User: The target is a Rieske domain-containing protein from Imperialibacter.

Target sequence: MIAPIQIWNRVTYPTINSIFAVGLVDMILKKFSWHLWLLIFVLGWSACAPDPSCSDIYLPYVTASFYTVNDAGVETVESVQLDSLWADDADTLLYADTTLSIYGLYVNPEAASTTYHFCLNDTCNSVTFMYDRKEYLISPECGPRFRFQNLTTGFEGFYDSVIVNKPELTLLGEVNVKIYR

Starting minibinder: NPPSAFQRMLDPPPPEEVLRDIAENTEEFKEKYEEIGGDSEEGKKEKEELEKLHEAKLEMHIHKYKQAIKKQ

A model of the two together, with the target as the first chain:
Amino acid sequence: MIAPIQIWNRVTYPTINSIFAVGLVDMILKKFSWHLWLLIFVLGWSACAPDPSCSDIYLPYVTASFYTVNDAGVETVESVQLDSLWADDADTLLYADTTLSIYGLYVNPEAASTTYHFCLNDTCNSVTFMYDRKEYLISPECGPRFRFQNLTTGFEGFYDSVIVNKPELTLLGEVNVKIYR
Amino acid sequence: NPPSAFQRMLDPPPPEEVLRDIAENTEEFKEKYEEIGGDSEEGKKEKEELEKLHEAKLEMHIHKYKQAIKKQ
Repeated sequence: MIAPIQIWNRVTYPTINSIFAVGLVDMILKKFSWHLWLLIFVLGWSACAPDPSCSDIYLPYVTASFYTVNDAGVETVESVQLDSLWADDADTLLYADTTLSIYGLYVNPEAASTTYHFCLNDTCNSVTFMYDRKEYLISPECGPRFRFQNLTTGFEGFYDSVIVNKPELTLLGEVNVKIYR
Repeated sequence: NPPSAFQRMLDPPPPEEVLRDIAENTEEFKEKYEEIGGDSEEGKKEKEELEKLHEAKLEMHIHKYKQAIKKQ
């Protein structure tokens, strides 16, 4: 089971409830059945039962952000257009026809490195993420889990630099890698 | 051969999971934003940078949500 889903079972996420409450209330009123509304509440409370002892936010996930540096030396977050973004170890495009300044990238948990190709107009830049996998025990009941840490990078292409900002890989948190183009 | 664990991780998540990620990142943003105190020039700059980062992460998550809806 993915750890973010278990974390979301807590009642401590009122922001989710705020977004869903407006849309959910509107949809339920259109279909109008208070029994369905009550059933959704009961199922939601059962699904919200916490199991935090087995939750794990340390997933093999890299958040990469693009920056430019102007002539005055000021760094600015920049949106980058890509036709495609894909990894050597996978058959599908993770992103296609996008313009974003942050890209979230899973890395291969069964390998010591993962190479992604950032492509636009037949020009590709590749970035290789290299990391250590360490076993740790959350609890005797949950068994061992893995952390992915000591992130380093290499790149080929026309980027100016690729800098590791946060070397511990997590699903949440700050940018792991800054790509200067 | 069956798809690797990595290939399965790259499949688009359900829309509900993306919405939960958005809400969780928004809550993290609010907590950090409130920790930046004062109306000093340094505090205002830190808040502005945090807002830009949050907007960029939100744009990424909205893209993922649109993908998830198309996949159903």

Advisor: Every structure and binding outcome here is predicted from a modelled interface, not measured.

User: The first step is p.Glu24Gln + p.Met60Ile. Binder Glu24 grazes target Leu172, and Met60, in helix 3, packs against target Leu100, Ile102 and Tyr103. Good idea or bad idea for binding?

Advisor: Bad idea; predicted binding drops sharply, so the starting design remains the incumbent. Gln24 brushes target Ile57, while Ile60 keeps Ile102 and Tyr103 but loses Leu100. A branched side chain may lack methionine's flexible reach, though either substitution could be responsible.

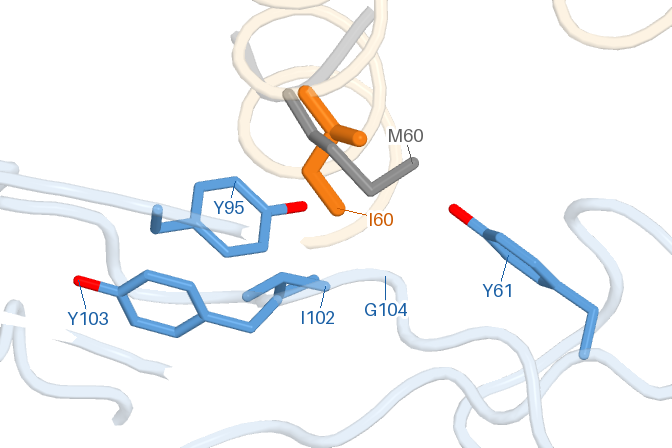
Substitution p.Met60Ile near target Tyr95, Ile102 and Tyr103, with the old binder overlaid on the new pose, the old side chain gray, the new one orange and target residues blue. In every panel, a dashed line is a polar contact in that particular model; the discussion ignores those that don't recur across predictions.

User: Binder Phe6, in helix 1, nestles among target Ala87, Asp89, Ala90, Tyr106 to Pro109, and Thr114; Glu59 skims target Leu100. Tell me plainly whether p.Phe6Tyr + p.Glu59Gln helps or harms binding.

Advisor: It harms predicted binding badly and is dropped. No reliable pose emerges, so the new contacts are unknown. Perhaps the pocket around Phe6 has no room for a hydroxyl, but Gln59 cannot be cleared.

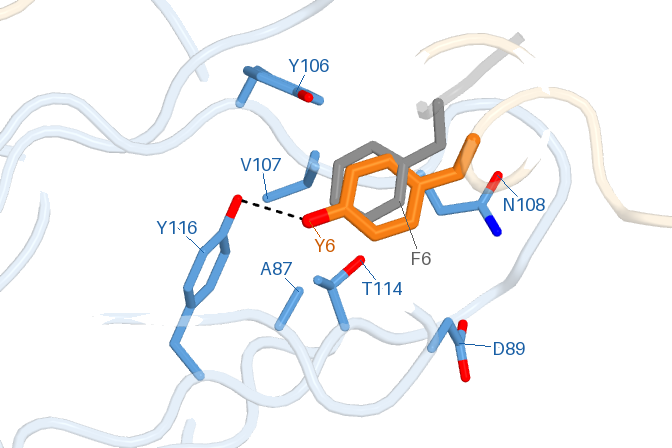
Substitution p.Phe6Tyr with target Ala87, Asp89, Tyr106, Val107, Asn108, Thr114 and Tyr116.

User: In helix 3, binder His61 has no steady contact and Lys64 hydrogen-bonds to target Tyr61. Is complex formation favoured or disfavoured by p.His61Leu + p.Lys64Leu?

Advisor: Favoured, in the prediction, and this becomes the incumbent. Leu61 packs against target Leu171 and Leu64 against Tyr95. The pose shifts, bringing binder Asp21 onto Leu171 and letting Glu28 hydrogen-bond to the backbone of target Gly173. Two leucines probably cover this hydrophobic surface better than polar residues do, though their shares are unknown.

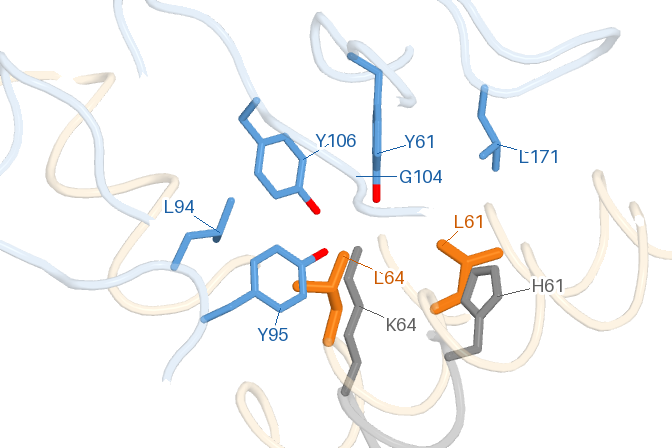
Substitutions p.His61Leu + p.Lys64Leu with target Tyr61, Leu94, Tyr95, Tyr106 and Leu171.

User: Next is p.Phe6Ser + p.Gln7Val + p.Leu64Asn. Binder Phe6 fills its pocket, Gln7 touches target Ala90 and hydrogen-bonds to Asp91, and Leu64 rests on Tyr95. Good idea or bad?

Advisor: Bad; modelled binding falls steeply, and the incumbent stays. In a shifted pose, Ser6 and Val7 only graze target Asp91, while Asn64 hydrogen-bonds to Tyr61. One new bond seems poor compensation for losing the aromatic anchor and both other residues' contacts.

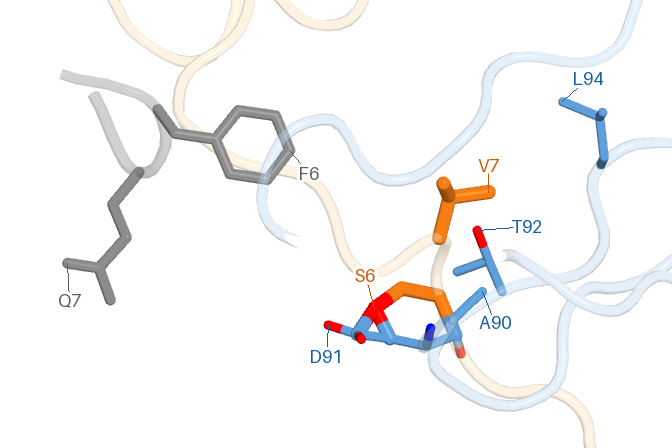
Substitutions p.Phe6Ser + p.Gln7Val near target Ala90, Asp91, Thr92 and Leu94, with the old binder overlaid on the new pose.

User: In helix 2, binder Asp21 lies against target Leu171 and Glu27 has no steady partner. Does p.Asp21Asn + p.Glu27Asp help or harm?

Advisor: It harms predicted binding greatly and is discarded. Asn21 still meets Leu171 and Asp27 has no partner, but the pose moves, and binder Met9, His63 and Leu64 lose target Leu59, Thr98 and Tyr95, respectively. The local contacts don't explain why.

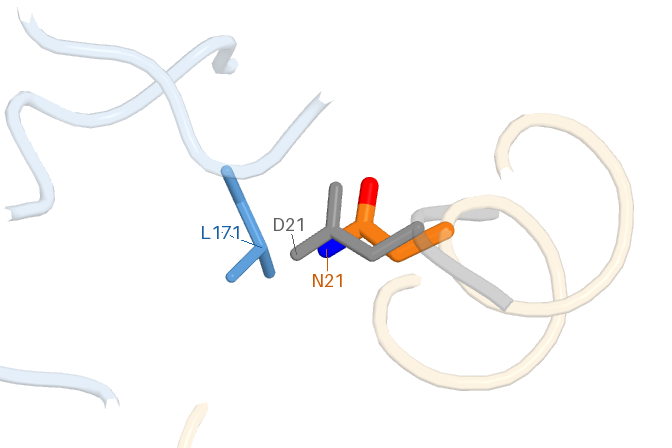
Substitution p.Asp21Asn beside target Leu171, with the old binder overlaid on the new pose.

User: Binder Glu31 makes no lasting contact, while Met60 lies across target Leu100, Ile102, Tyr103 and Gly104. Is the complex favoured or disfavoured by p.Glu31Leu + p.Met60Gln?

Advisor: Strongly disfavoured in the model, so the incumbent stands. Leu31 finds no partner. Gln60 hydrogen-bonds to target Tyr95 but keeps only Ile102 of the old packing, and the pose shifts. As with isoleucine, the likely cost is reduced coverage of this patch, although neither replacement is tested alone.

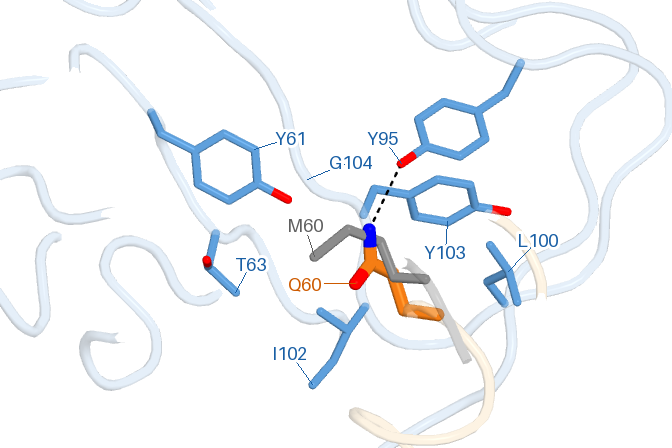
Substitution p.Met60Gln with target Tyr95, Leu100, Ile102, Tyr103 and Gly104.

User: Binder Ala56 sits against target Ile102, and Leu61 against Leu171. Is p.Ala56Thr + p.Leu61Asn a good idea or a bad one?

Advisor: A bad one; expected affinity falls a long way, and the pair is dropped. Thr56 only brushes target Val77, Ser101 and Ile102, and Asn61 loses steady contact. The pose shifts, and binder Asp21 and Glu28 release target Leu171 and Gly173. Position 61 plausibly needs a hydrophobic side chain, though threonine may also fit poorly at 56.

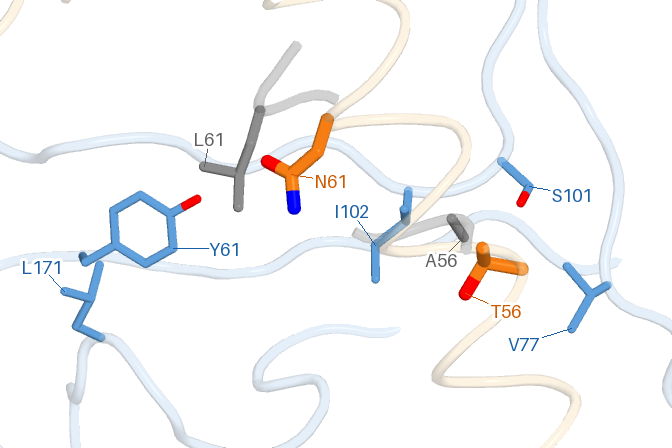
Substitutions p.Ala56Thr + p.Leu61Asn with target Tyr61, Val77, Ser101, Ile102 and Leu171.

User: Binder Leu10, in helix 1, touches target Tyr106, and Glu17, in helix 2, has no steady contact. Plainly, does p.Leu10Ile + p.Glu17Val help or harm?

Advisor: It helps predicted binding, giving a new incumbent. Ile10 keeps Tyr106 and adds target Ala90 and Thr92, while Val17 has no steady partner. Binder Ser4 and Asp11 gain hydrogen bonds to the target's Asp89 backbone and Thr92. Isoleucine may seat helix 1 better against this loop, but Val17 could contribute too.

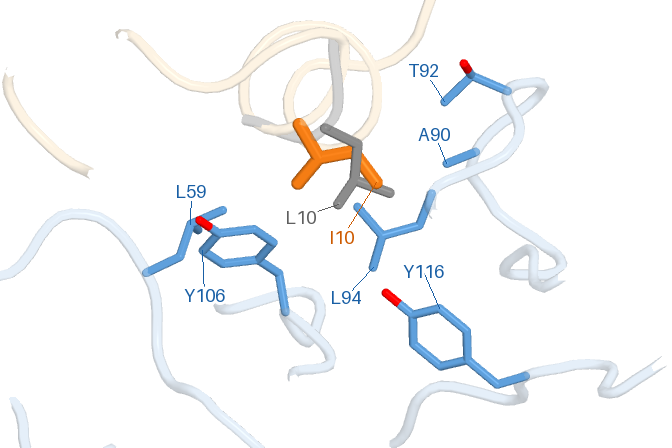
Substitution p.Leu10Ile with target Ala90, Thr92, Leu94 and Tyr106.

User: Binder Val17 is unengaged, and Leu64 now contacts target Tyr95 and Tyr106. Does p.Val17Tyr + p.Leu64Val favour or disfavour the complex?

Advisor: Neither; predicted formation is about the same, and the incumbent is kept. Tyr17 reaches target Leu59, and Val64 packs against Leu94 and Tyr95. The pose shifts and the new hydrogen bonds from binder Ser4 and Asp11 vanish, so gains and losses may cancel.

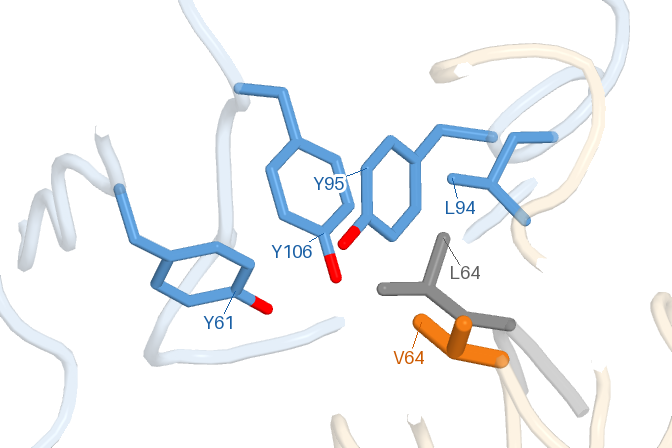
Substitution p.Leu64Val with target Tyr61, Leu94, Tyr95 and Tyr106.

User: Now p.Phe6Val + p.Lys57Arg + p.Leu64Ile. Binder Phe6 occupies its pocket, Lys57 hydrogen-bonds to the backbone of target Leu171 and Gly173, and Leu64 meets Tyr95 and Tyr106. Good idea or bad?

Advisor: Bad; computed binding is far weaker, and none is kept. The pose changes: Val6 has no steady contact, Arg57 holds only Gly173, and Ile64 moves to target Tyr61. Losing phenylalanine is the likeliest cause, since all three replacements accompany large drops, though always alongside other substitutions.

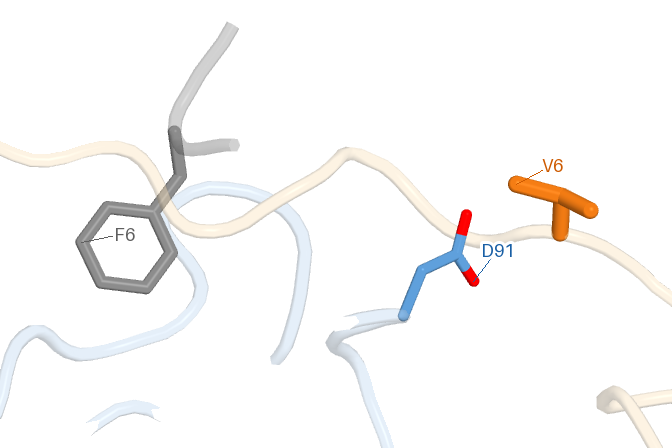
Substitution p.Phe6Val near target Asp91, with the old binder overlaid on the new pose.

User: Binder Pro12, in a loop, and Glu34, in helix 2, lack steady contacts; Val18 grazes target Tyr106. Tell me whether p.Pro12Asn + p.Val18Ile + p.Glu34Asp helps or harms.

Advisor: It helps, by the prediction, and becomes the incumbent. Asn12 and Asp34 remain unengaged, and Ile18 lightly touches target Leu59, Tyr61 and Tyr106. Binder Phe6 regains target Ala87 and Pro109, and Gln7 hydrogen-bonds to Thr92, though a few other helix 1 contacts go. The benefit may be an indirect reseating of that helix.

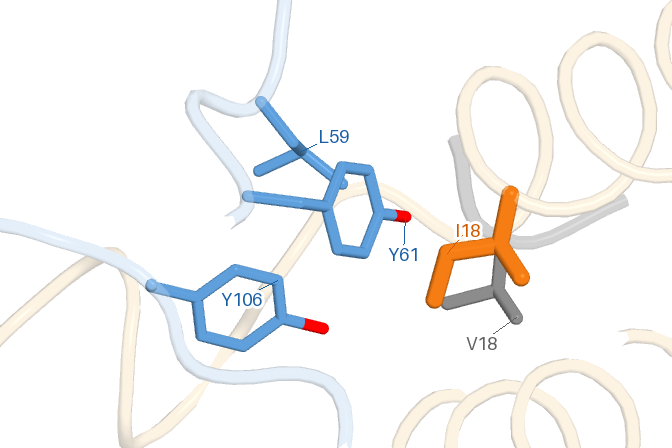
Substitution p.Val18Ile with target Leu59, Tyr61 and Tyr106.

User: Binder Val17 now packs against target Ile57 and Leu59, and His63 against Tyr95 and Thr98. Is the complex favoured or disfavoured by p.Val17Ile + p.His63Asn?

Advisor: Neither; the prediction hardly moves, so the incumbent stays. Ile17 keeps Ile57, Asn63 keeps Tyr95, and binder Glu24 gains a hydrogen bond to target Tyr58. Both positions appear to tolerate some change.

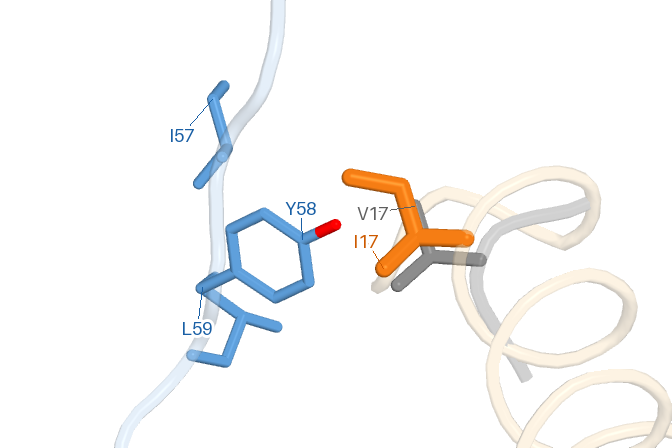
Substitution p.Val17Ile with target Ile57, Tyr58 and Leu59.

User: Binder Ala5 skims target Glu110, while Asn12 and Glu51 have no steady partners. Good idea or bad: p.Ala5Arg + p.Asn12His + p.Glu51Leu?

Advisor: Neither, really. Predicted binding holds steady, and the incumbent remains. Arg5 lies against target Pro109 and Glu110 without a salt bridge, and His12 and Leu51 stay unengaged. Binder Gln67 loses its hydrogen bond to the backbone of target Leu94. Extra contact at the rim seems to add little.

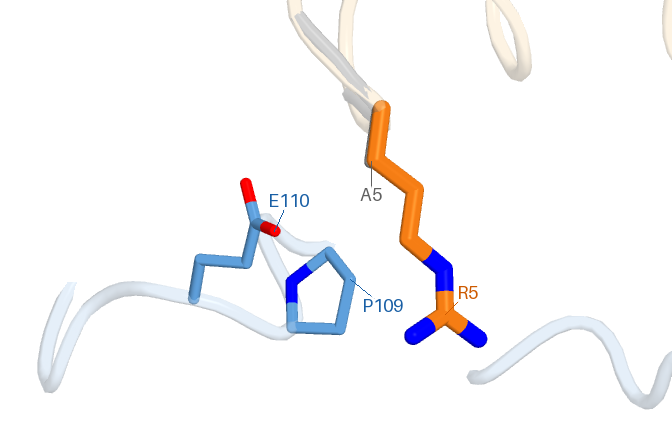
Substitution p.Ala5Arg with target Pro109 and Glu110.

User: Binder Glu24 grazes target Leu172, Glu28 packs against it and hydrogen-bonds to the Gly173 backbone, and Leu64 rests on Tyr95. Does p.Glu24Pro + p.Glu28Lys + p.Leu64Phe help or harm?

Advisor: It harms modelled binding severely and is discarded. Pro24 meets Leu172, Lys28 merely brushes Gly173, and Phe64 spreads over target Leu94, Tyr95, Gly104 and Tyr106. Binder Ile10 loses target Ala90 and Tyr106. Proline may distort helix 2, the charge reversal removes a hydrogen bond, and the ring may displace Ile10.

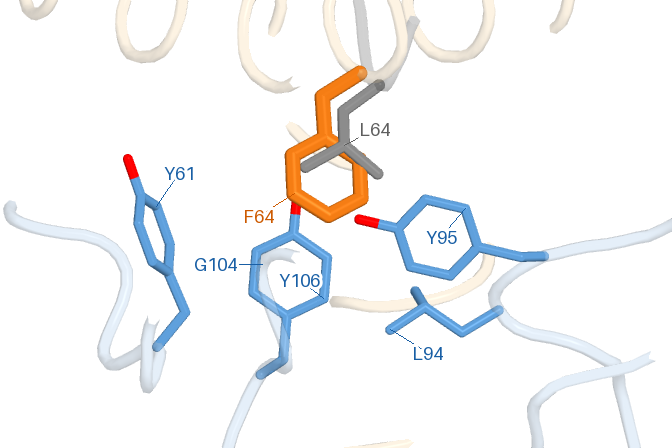
Substitution p.Leu64Phe with target Tyr61, Leu94, Tyr95, Gly104 and Tyr106.

User: Binder loop residue Pro13 packs against target Tyr106, and Leu64 against Tyr95. Is complex formation favoured or disfavoured by p.Pro13Ser + p.Leu64Phe?

Advisor: Disfavoured in the prediction, though less heavily, and the incumbent stands. Ser13 hydrogen-bonds to Tyr106, and Phe64 covers the same patch plus target Tyr61. Binder Ile10 again loses Ala90 and Tyr106. That repetition suggests the ring makes its contacts at helix 1's expense, although losing Pro13 may also matter.

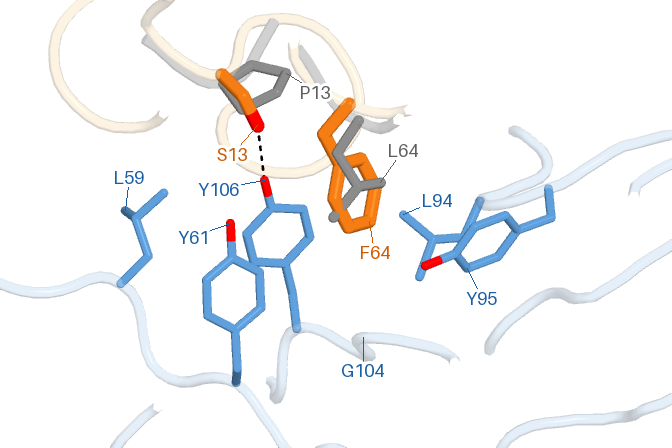
Substitutions p.Pro13Ser + p.Leu64Phe with target Leu59, Tyr61, Leu94, Tyr95 and Tyr106.

User: Which design is best overall, and what does this target want?

Advisor: The incumbent, carrying p.Leu10Ile + p.Pro12Asn + p.Glu17Val + p.Val18Ile + p.Glu34Asp + p.His61Leu + p.Lys64Leu, is predicted to bind far better than the starting design, with a confidently modelled interface.

Final sequence: NPPSAFQRMIDNPPPEVILRDIAENTEEFKEKYDEIGGDSEEGKKEKEELEKLHEAKLEMLIHLYKQAIKKQ

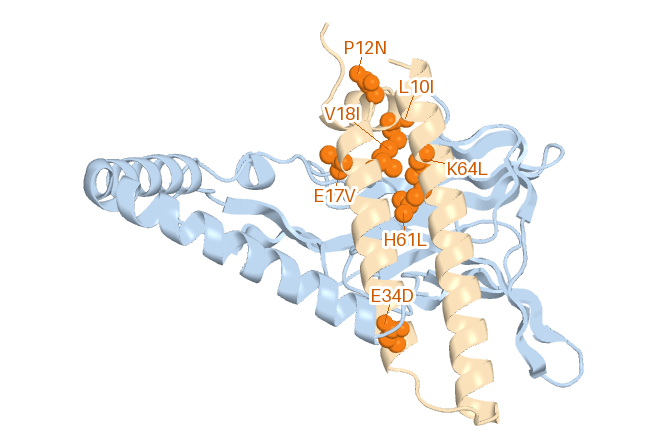
The whole final complex, with the target pale blue, the binder pale orange and side chains that differ from the start as orange spheres.

The predictions favour two hydrophobic anchors on the binder: Phe6 in the pocket between target Ala87 to Ala90 and Tyr106 to Pro109, and Met60 across target Leu100 and Ile102 to Gly104. Around them, they favour moderately sized aliphatic residues: Ile10 against target Ala90, Leu94 and Tyr106, Leu61 against Tyr61 and Leu171, and leucine or perhaps valine at 64 against Tyr95.

Polar binder residues complete the modelled interface. Gln7 and Asp11 hydrogen-bond to target Thr92, Asp21 to Tyr61, and Glu28 and Lys57 to the backbone at Gly173, while Arg20 forms a salt bridge with Asp56. Binder positions 5, 12, 17, 51 and 63 look more forgiving.

Because substitutions come in groups, individual preferences remain inferences. Still, the predictions argue against replacing Phe6 or Met60, putting polar residues at 61 or 64, adding a bulky ring at 64, or disturbing helix 2 with a proline or altered charges at 21 and 28.